# Side-chain changes in a minibinder against Clostridium FliS

The target was FliS, a flagellar secretion chaperone from Clostridium. The site was a mostly helical surface where aromatic and aliphatic residues lie alongside charged ones, and the binder was a 64-residue miniprotein with an N-terminal loop and two helices.

Target sequence: MQNLGGYNAYRNNSVNYASKNQLLLMLVDGAVKFSKLALKGIEEKNVSLAHENLIKTQNIFNELIVTLDVEAGGEWAKNLRSVYGFIVESLVKANLTKSKEEMEKVLSLVIDVRNLWHEAYEKSIKEA

Starting binder: NPLTLQGPPEPETVRAFLRASIRVLKAIRAVDNGELDHLSPEERARIRQAGLEYLDRNFAAQGR

This is the structural model for those sequences.
Amino acid sequence: MQNLGGYNAYRNNSVNYASKNQLLLMLVDGAVKFSKLALKGIEEKNVSLAHENLIKTQNIFNELIVTLDVEAGGEWAKNLRSVYGFIVESLVKANLTKSKEEMEKVLSLVIDVRNLWHEAYEKSIKEA
Amino acid sequence: NPLTLQGPPEPETVRAFLRASIRVLKAIRAVDNGELDHLSPEERARIRQAGLEYLDRNFAAQGR
Repeated sequence: MQNLGGYNAYRNNSVNYASKNQLLLMLVDGAVKFSKLALKGIEEKNVSLAHENLIKTQNIFNELIVTLDVEAGGEWAKNLRSVYGFIVESLVKANLTKSKEEMEKVLSLVIDVRNLWHEAYEKSIKEA
Repeated sequence: NPLTLQGPPEPETVRAFLRASIRVLKAIRAVDNGELDHLSPEERARIRQAGLEYLDRNFAAQGR
């Protein structure tokens, strides 16, 4: 029973794989949530709410950059890393200016990133 | 290459990249939901297969 070898390793890897996909979806969902709270903070002139939620959003995109395997993913992955970098710079700009317009522009991009990964992972397609 | 590491890309290039990528993935769902039933079965199969190849090729790079 103990040390079934490949069975236990297989089972643990399957759980870890599913958890990593769910973590990615939770991260991009969180990025949209925090970006909307930051916009609310900007609209209400609540500097603390805006700042804290912009930093949380930046931290999510920095994590996405760090975990993106551009060596394995080729040109598309390099392009995506550049997109993530642009979003981080846009979040910094929105935080420095507290501009509703700048925040709405970057929120639209954050939502597009969330939608990208939901389309990718919610489209498990059977070949049968 | 407007999406290089040498500086931030232009906003429209970023939006175009994201939305084009989303459209390719949405094409799979459109086939499966019957939204493209006006096309021939061969055309639908081609569109669906292209979306699957795009997904397999590109999306493993994130999060593994």

Every structure and binding outcome here came from prediction, and nothing was measured. Each step was compared with the incumbent, the best design up to that point.

## 1. L25N

L25, in the binder's first helix, rested against target E119 and A120. With L25N, predicted binding went down sharply. The variant could not be placed reliably, probably because a polar amide is a poor substitute for leucine's nonpolar surface here.

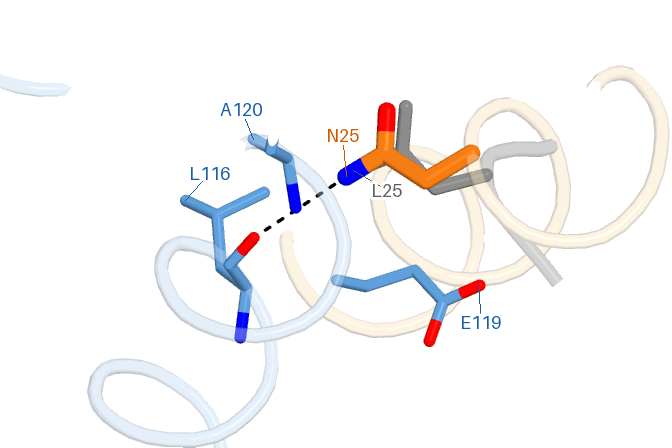
L25N near target L116, E119 and A120, with the old side chain gray, the new one orange and target residues blue. In every panel, a dashed line is a polar contact in that particular model; the discussion ignores those that don't recur across predictions.

## 2. I22W

One turn earlier, binder I22 contacted target D112, N115 and L116. Binding-wise, the I22W variant was predicted to be impaired. No dependable complex emerged, suggesting that the indole was too large for the space isoleucine had filled.

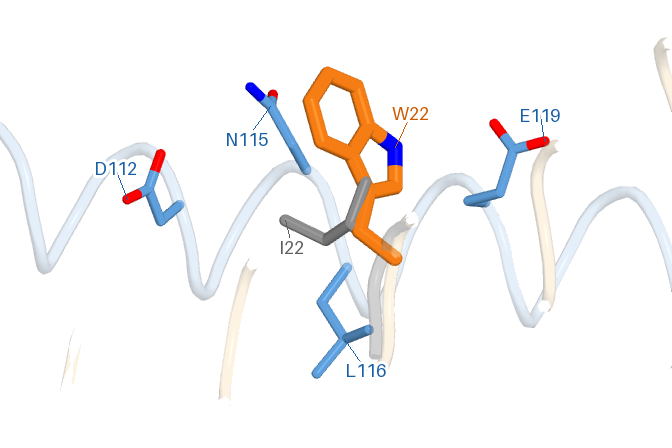
I22W beside target D112, N115, L116 and E119.

## 3. R19E

R19, also in the first helix, hydrogen-bonded to target S108 and formed a salt bridge with D112. Once the binder took on R19E, its expected engagement with the target was impaired. Its placement became uncertain, plausibly because the new carboxylate repelled target D112.

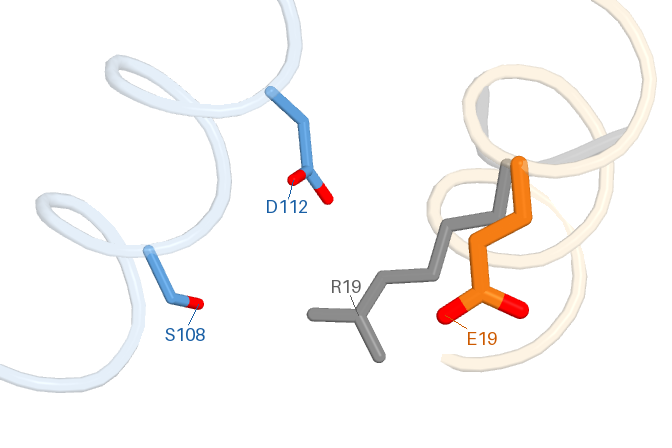
R19E with target S108 and D112.

## 4. E10T

E10, in the binder's loop just before the first helix, had no consistent target contact. After E10T, the modelled interface was much more stable, and this variant became the incumbent.

T10 only grazed target F86, while binder L5 gained contact with target V83. These small changes hardly explain so large a gain, although threonine may have favored a loop shape that fit the target better.

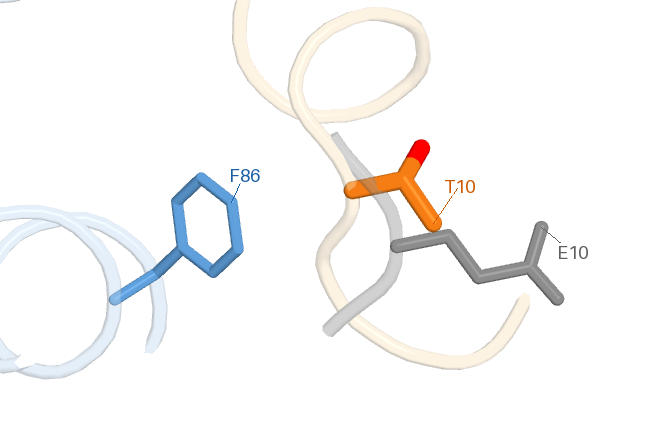
E10T next to target F86.

## 5. T10F

T10F replaced that same threonine, with its glancing contact to target F86. According to the structural model, the mutation greatly decreased binding, so T10 stayed. No convincing arrangement was found for the complex. Since threonine beat both glutamate and phenylalanine, this loop position may prefer a compact side chain, even with an aromatic partner nearby.

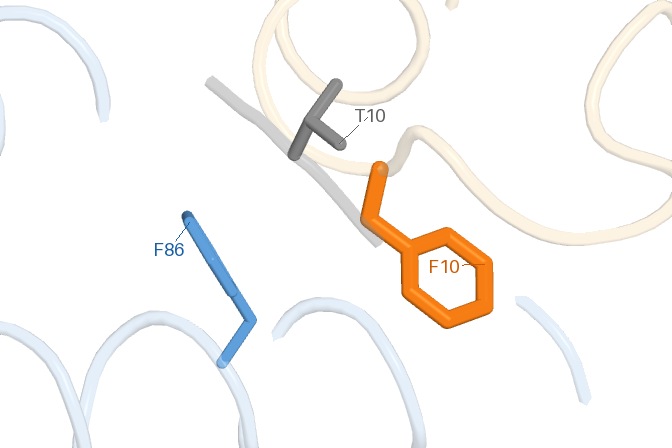
T10F laid onto the earlier design's pose, near target F86.

## 6. S21I

S21, in the binder's first helix, hydrogen-bonded to target W76. As a result of S21I, predicted affinity decreased steeply.

Isoleucine made nonpolar contact with target W76 and L116 but could not keep the hydrogen bond. Binder Y54 also lost its hydrogen bond to target W76, and binder Q62 lost those to target T67 and Y84. The extra bulk may have shifted the binder enough to disrupt polar contacts well beyond the mutation.

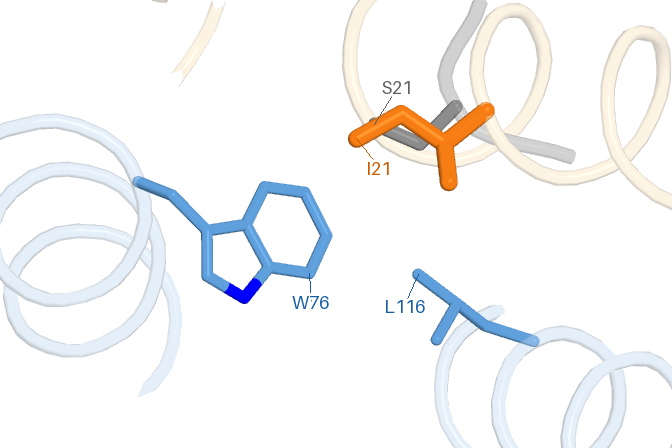
S21I with target W76 and L116.

## 7. N58A

N58, in the binder's second helix, lay against target W76. With N58A, computed binding went up, making E10T+N58A the incumbent.

Alanine contacted both W76 and W117 of the target. Elsewhere, binder L55 reached target S124, and binder R29 met target K123 despite their like charges. A methyl group probably suited the two tryptophans better than an amide and let the helix settle closer.

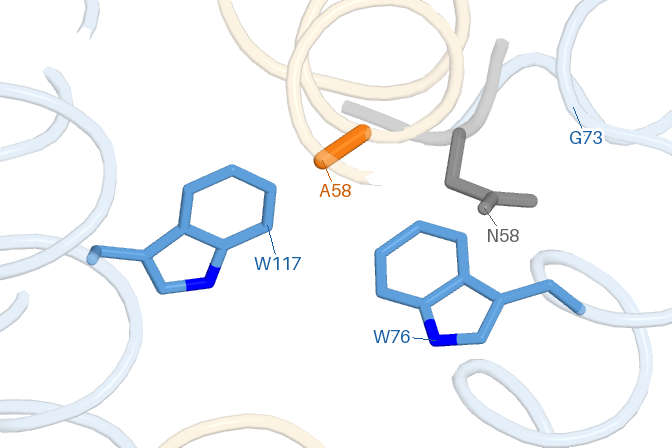
N58A among target G73, W76 and W117.

## 8. P11I

P11, at the start of the binder's first helix, leaned on target F86. In predicted binding, the P11I variant was essentially unchanged, and it was not kept. Isoleucine retained F86 and added target K105. Binder A60 gained contact with target A72 while binder R29 lost its packing against target K123, so the changes may have offset one another.

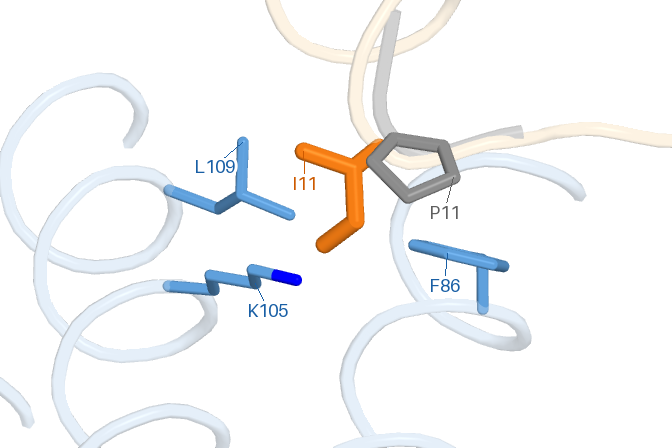
P11I near target F86, K105 and L109.

## 9. T4V

T4, in the binder's N-terminal loop, just brushed target N79. With T4V in place, engagement was predicted to be preserved, and the incumbent stood. Valine's contact with N79 was equally faint, suggesting that the hydroxyl contributed little. Small contact changes near the binder's C-terminus brought no net benefit.

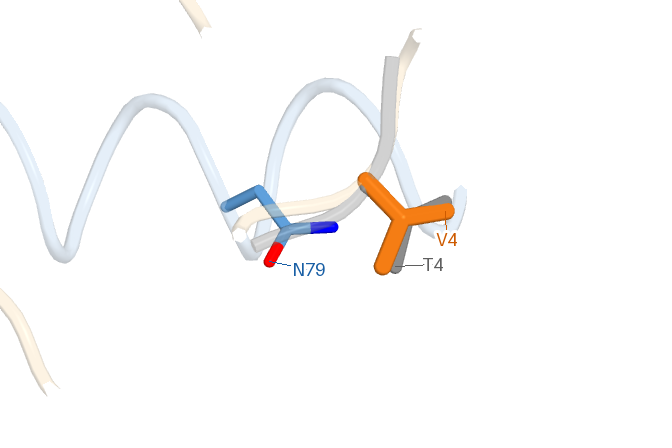
T4V beside target N79.

## 10. Y54R

Y54, in the binder's second helix, hydrogen-bonded to target W76 and sat against both W76 and L116. The modelled interface after Y54R was less stable. Arginine found no lasting partner, binder L55 lost target K123 and S124, and binder R29 lost a salt bridge to target E122. A flexible, charged chain probably could not replace the ring on this nonpolar patch.

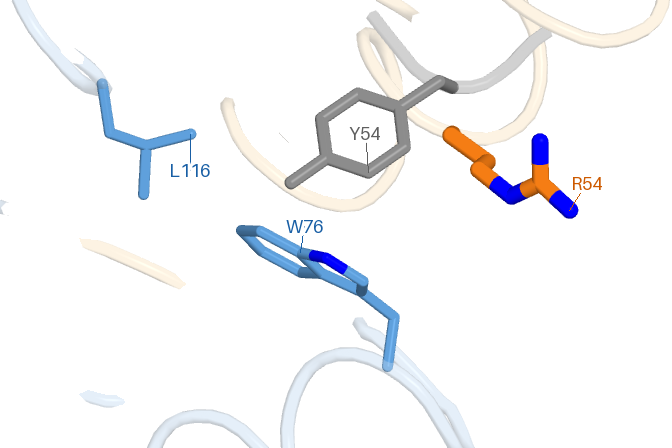
Y54R with target W76 and L116.

## 11. R48V

Earlier in the second helix, binder R48 made marginal contact with target E127. The model indicated that R48V decreased binding. Valine had no persistent target contact, so arginine's reach and attraction to the glutamate may have mattered more than the light contact implied.

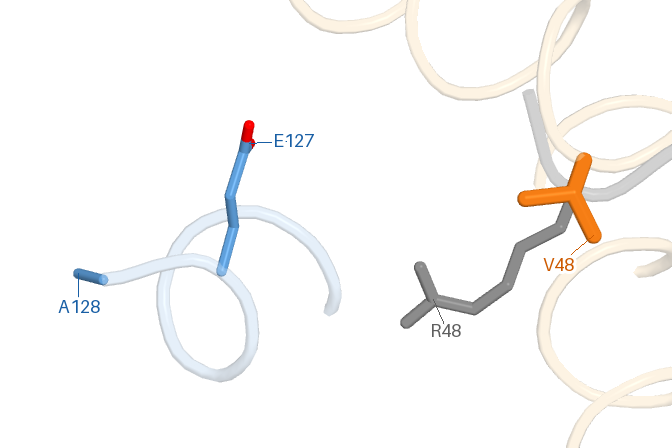
R48V near target E127 and A128.

## 12. L3V

L3, in the binder's N-terminal loop, skimmed target W76 and N79. Following L3V, computed affinity held, and the incumbent was retained. Valine touched the same pair just as lightly, so shortening the side chain probably sacrificed little.

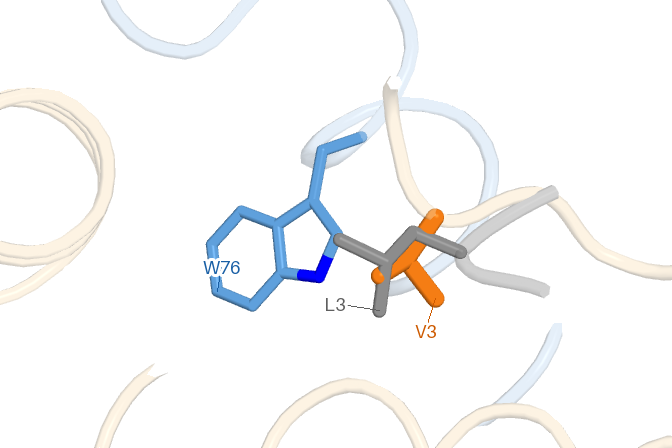
L3V next to target W76.

## 13. R29D

R29, in the binder's first helix, formed salt bridges with target E119 and E122 but also lay against the positively charged K123. With R29D, predicted binding went up, and the mutation joined the incumbent.

Aspartate formed salt bridges with target K123 and K126, although it sat near the like-charged E119. Binder K26 now paired with that glutamate, and binder L3 settled onto target W76. This mixed-charge stretch seemed better served by an acid facing its lysines and a neighboring base covering E119.

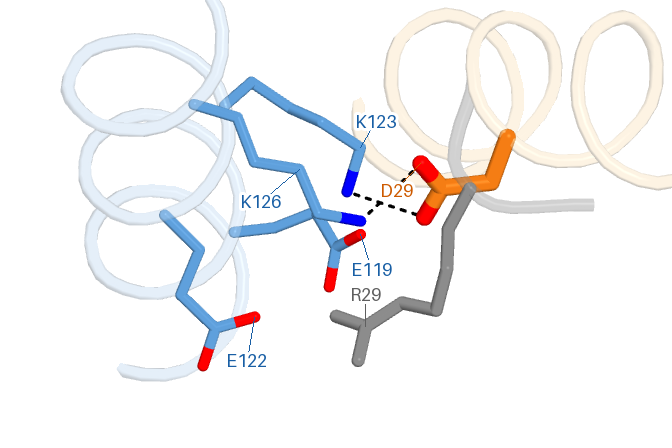
R29D among target E119, E122, K123 and K126.

## 14. V24R

V24, in the binder's first helix, made no regular contact with FliS. As far as modelled binding went, V24R changed little and was not carried forward. Arginine also stayed clear of the target, which probably explains the tolerance.

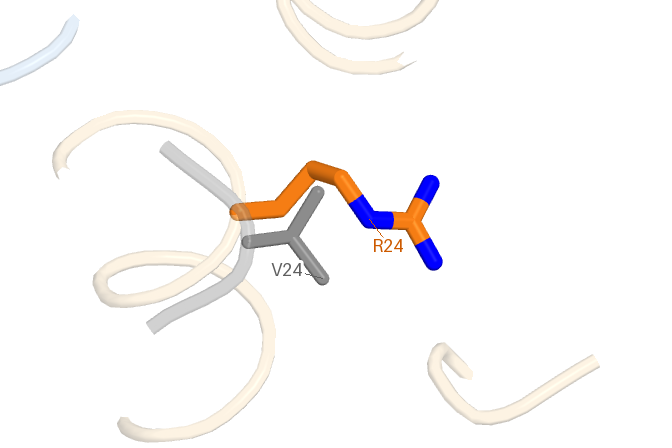
V24R, with no target residue close enough to be drawn.

## 15. R19V

In the incumbent, binder R19 lay against target D112 and formed a salt bridge with it. When the binder took on R19V, its expected engagement was preserved, and the incumbent remained.

Valine made no sustained contact, but binder R15 picked up target S108 through a hydrogen bond and D112 through a salt bridge. The neighboring arginine apparently compensated. Step 3, though run on an earlier design, may therefore have reflected the added acid more than the missing arginine.

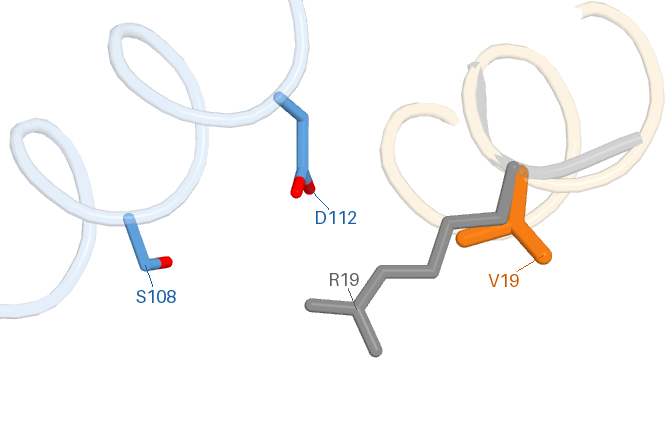
R19V with target S108 and D112.

## 16. T4Q

Binder T4 was in slight contact with target E75 and N79. After T4Q, the predicted interface was about as stable as before, so threonine was kept. Glutamine only grazed N79. With threonine, valine and glutamine faring alike, this side chain appeared to matter little.

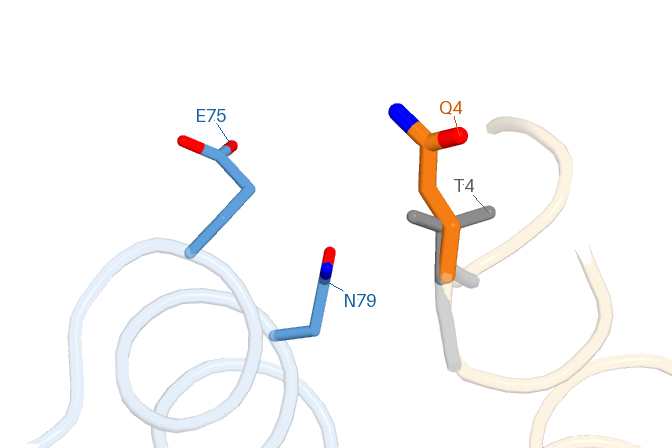
T4Q near target E75 and N79.

## 17. L18W

L18, in the binder's first helix, nestled against target V83, D112 and V113. According to the model, L18W strongly decreased binding.

Tryptophan kept those partners, added target L80 and L116, and hydrogen-bonded to the D112 backbone. However, binder L3, V14 and R19 lost their packing against target W76, L109 and D112, respectively. The large ring probably gained its own contacts by displacing other parts of the binder.

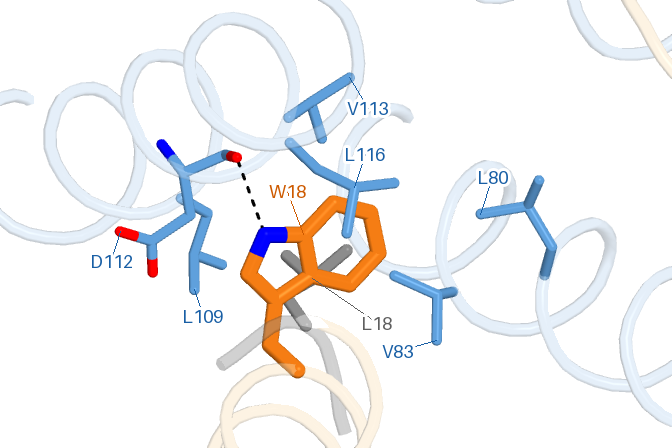
L18W among target L80, V83, L109, D112, V113 and L116.

## What FliS wants from a binder

The best design was E10T+R29D+N58A, with a confidently modelled interface and far better predicted binding than the start.

Final binder: NPLTLQGPPTPETVRAFLRASIRVLKAIDAVDNGELDHLSPEERARIRQAGLEYLDRAFAAQGR

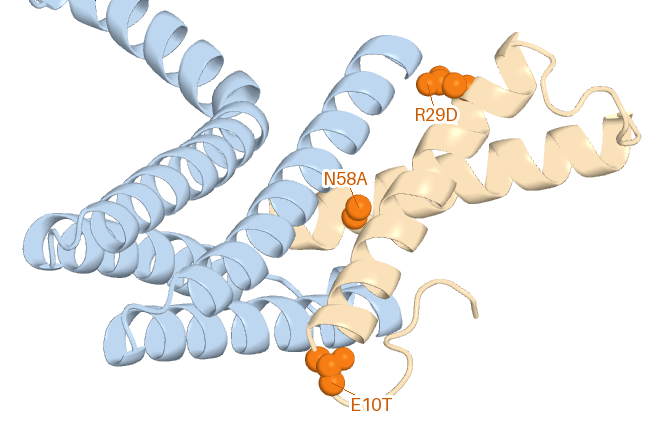
The final complex, with the target pale blue, the binder pale orange and the side chains of E10T+R29D+N58A as orange spheres.

The predictions favored a closely fitted, largely nonpolar core. Binder V14, F17, L18, I22 and L25 covered a surface including target W76, V83, F86, L116 and A120. Around the target's W76 and W117, the preferred binder residues were a small hydrogen-bonding S21, an aromatic Y54 and a tiny A58. Binder F59 and Q62 also made extensive contacts, though neither was varied.

At the edges, the models favored a compact threonine at binder position 10, an acid at 29 facing target K123 and K126, and arginine at 48 reaching target E127. Binder positions 3, 4, 11 and 24 tolerated the mutations tried, and 19 accepted valine.

The predictions argued against bulky aromatics at binder positions 10, 18 and 22, a larger nonpolar residue at 21, a polar amide at 25, an acid at 19, valine at 48 and arginine at 54.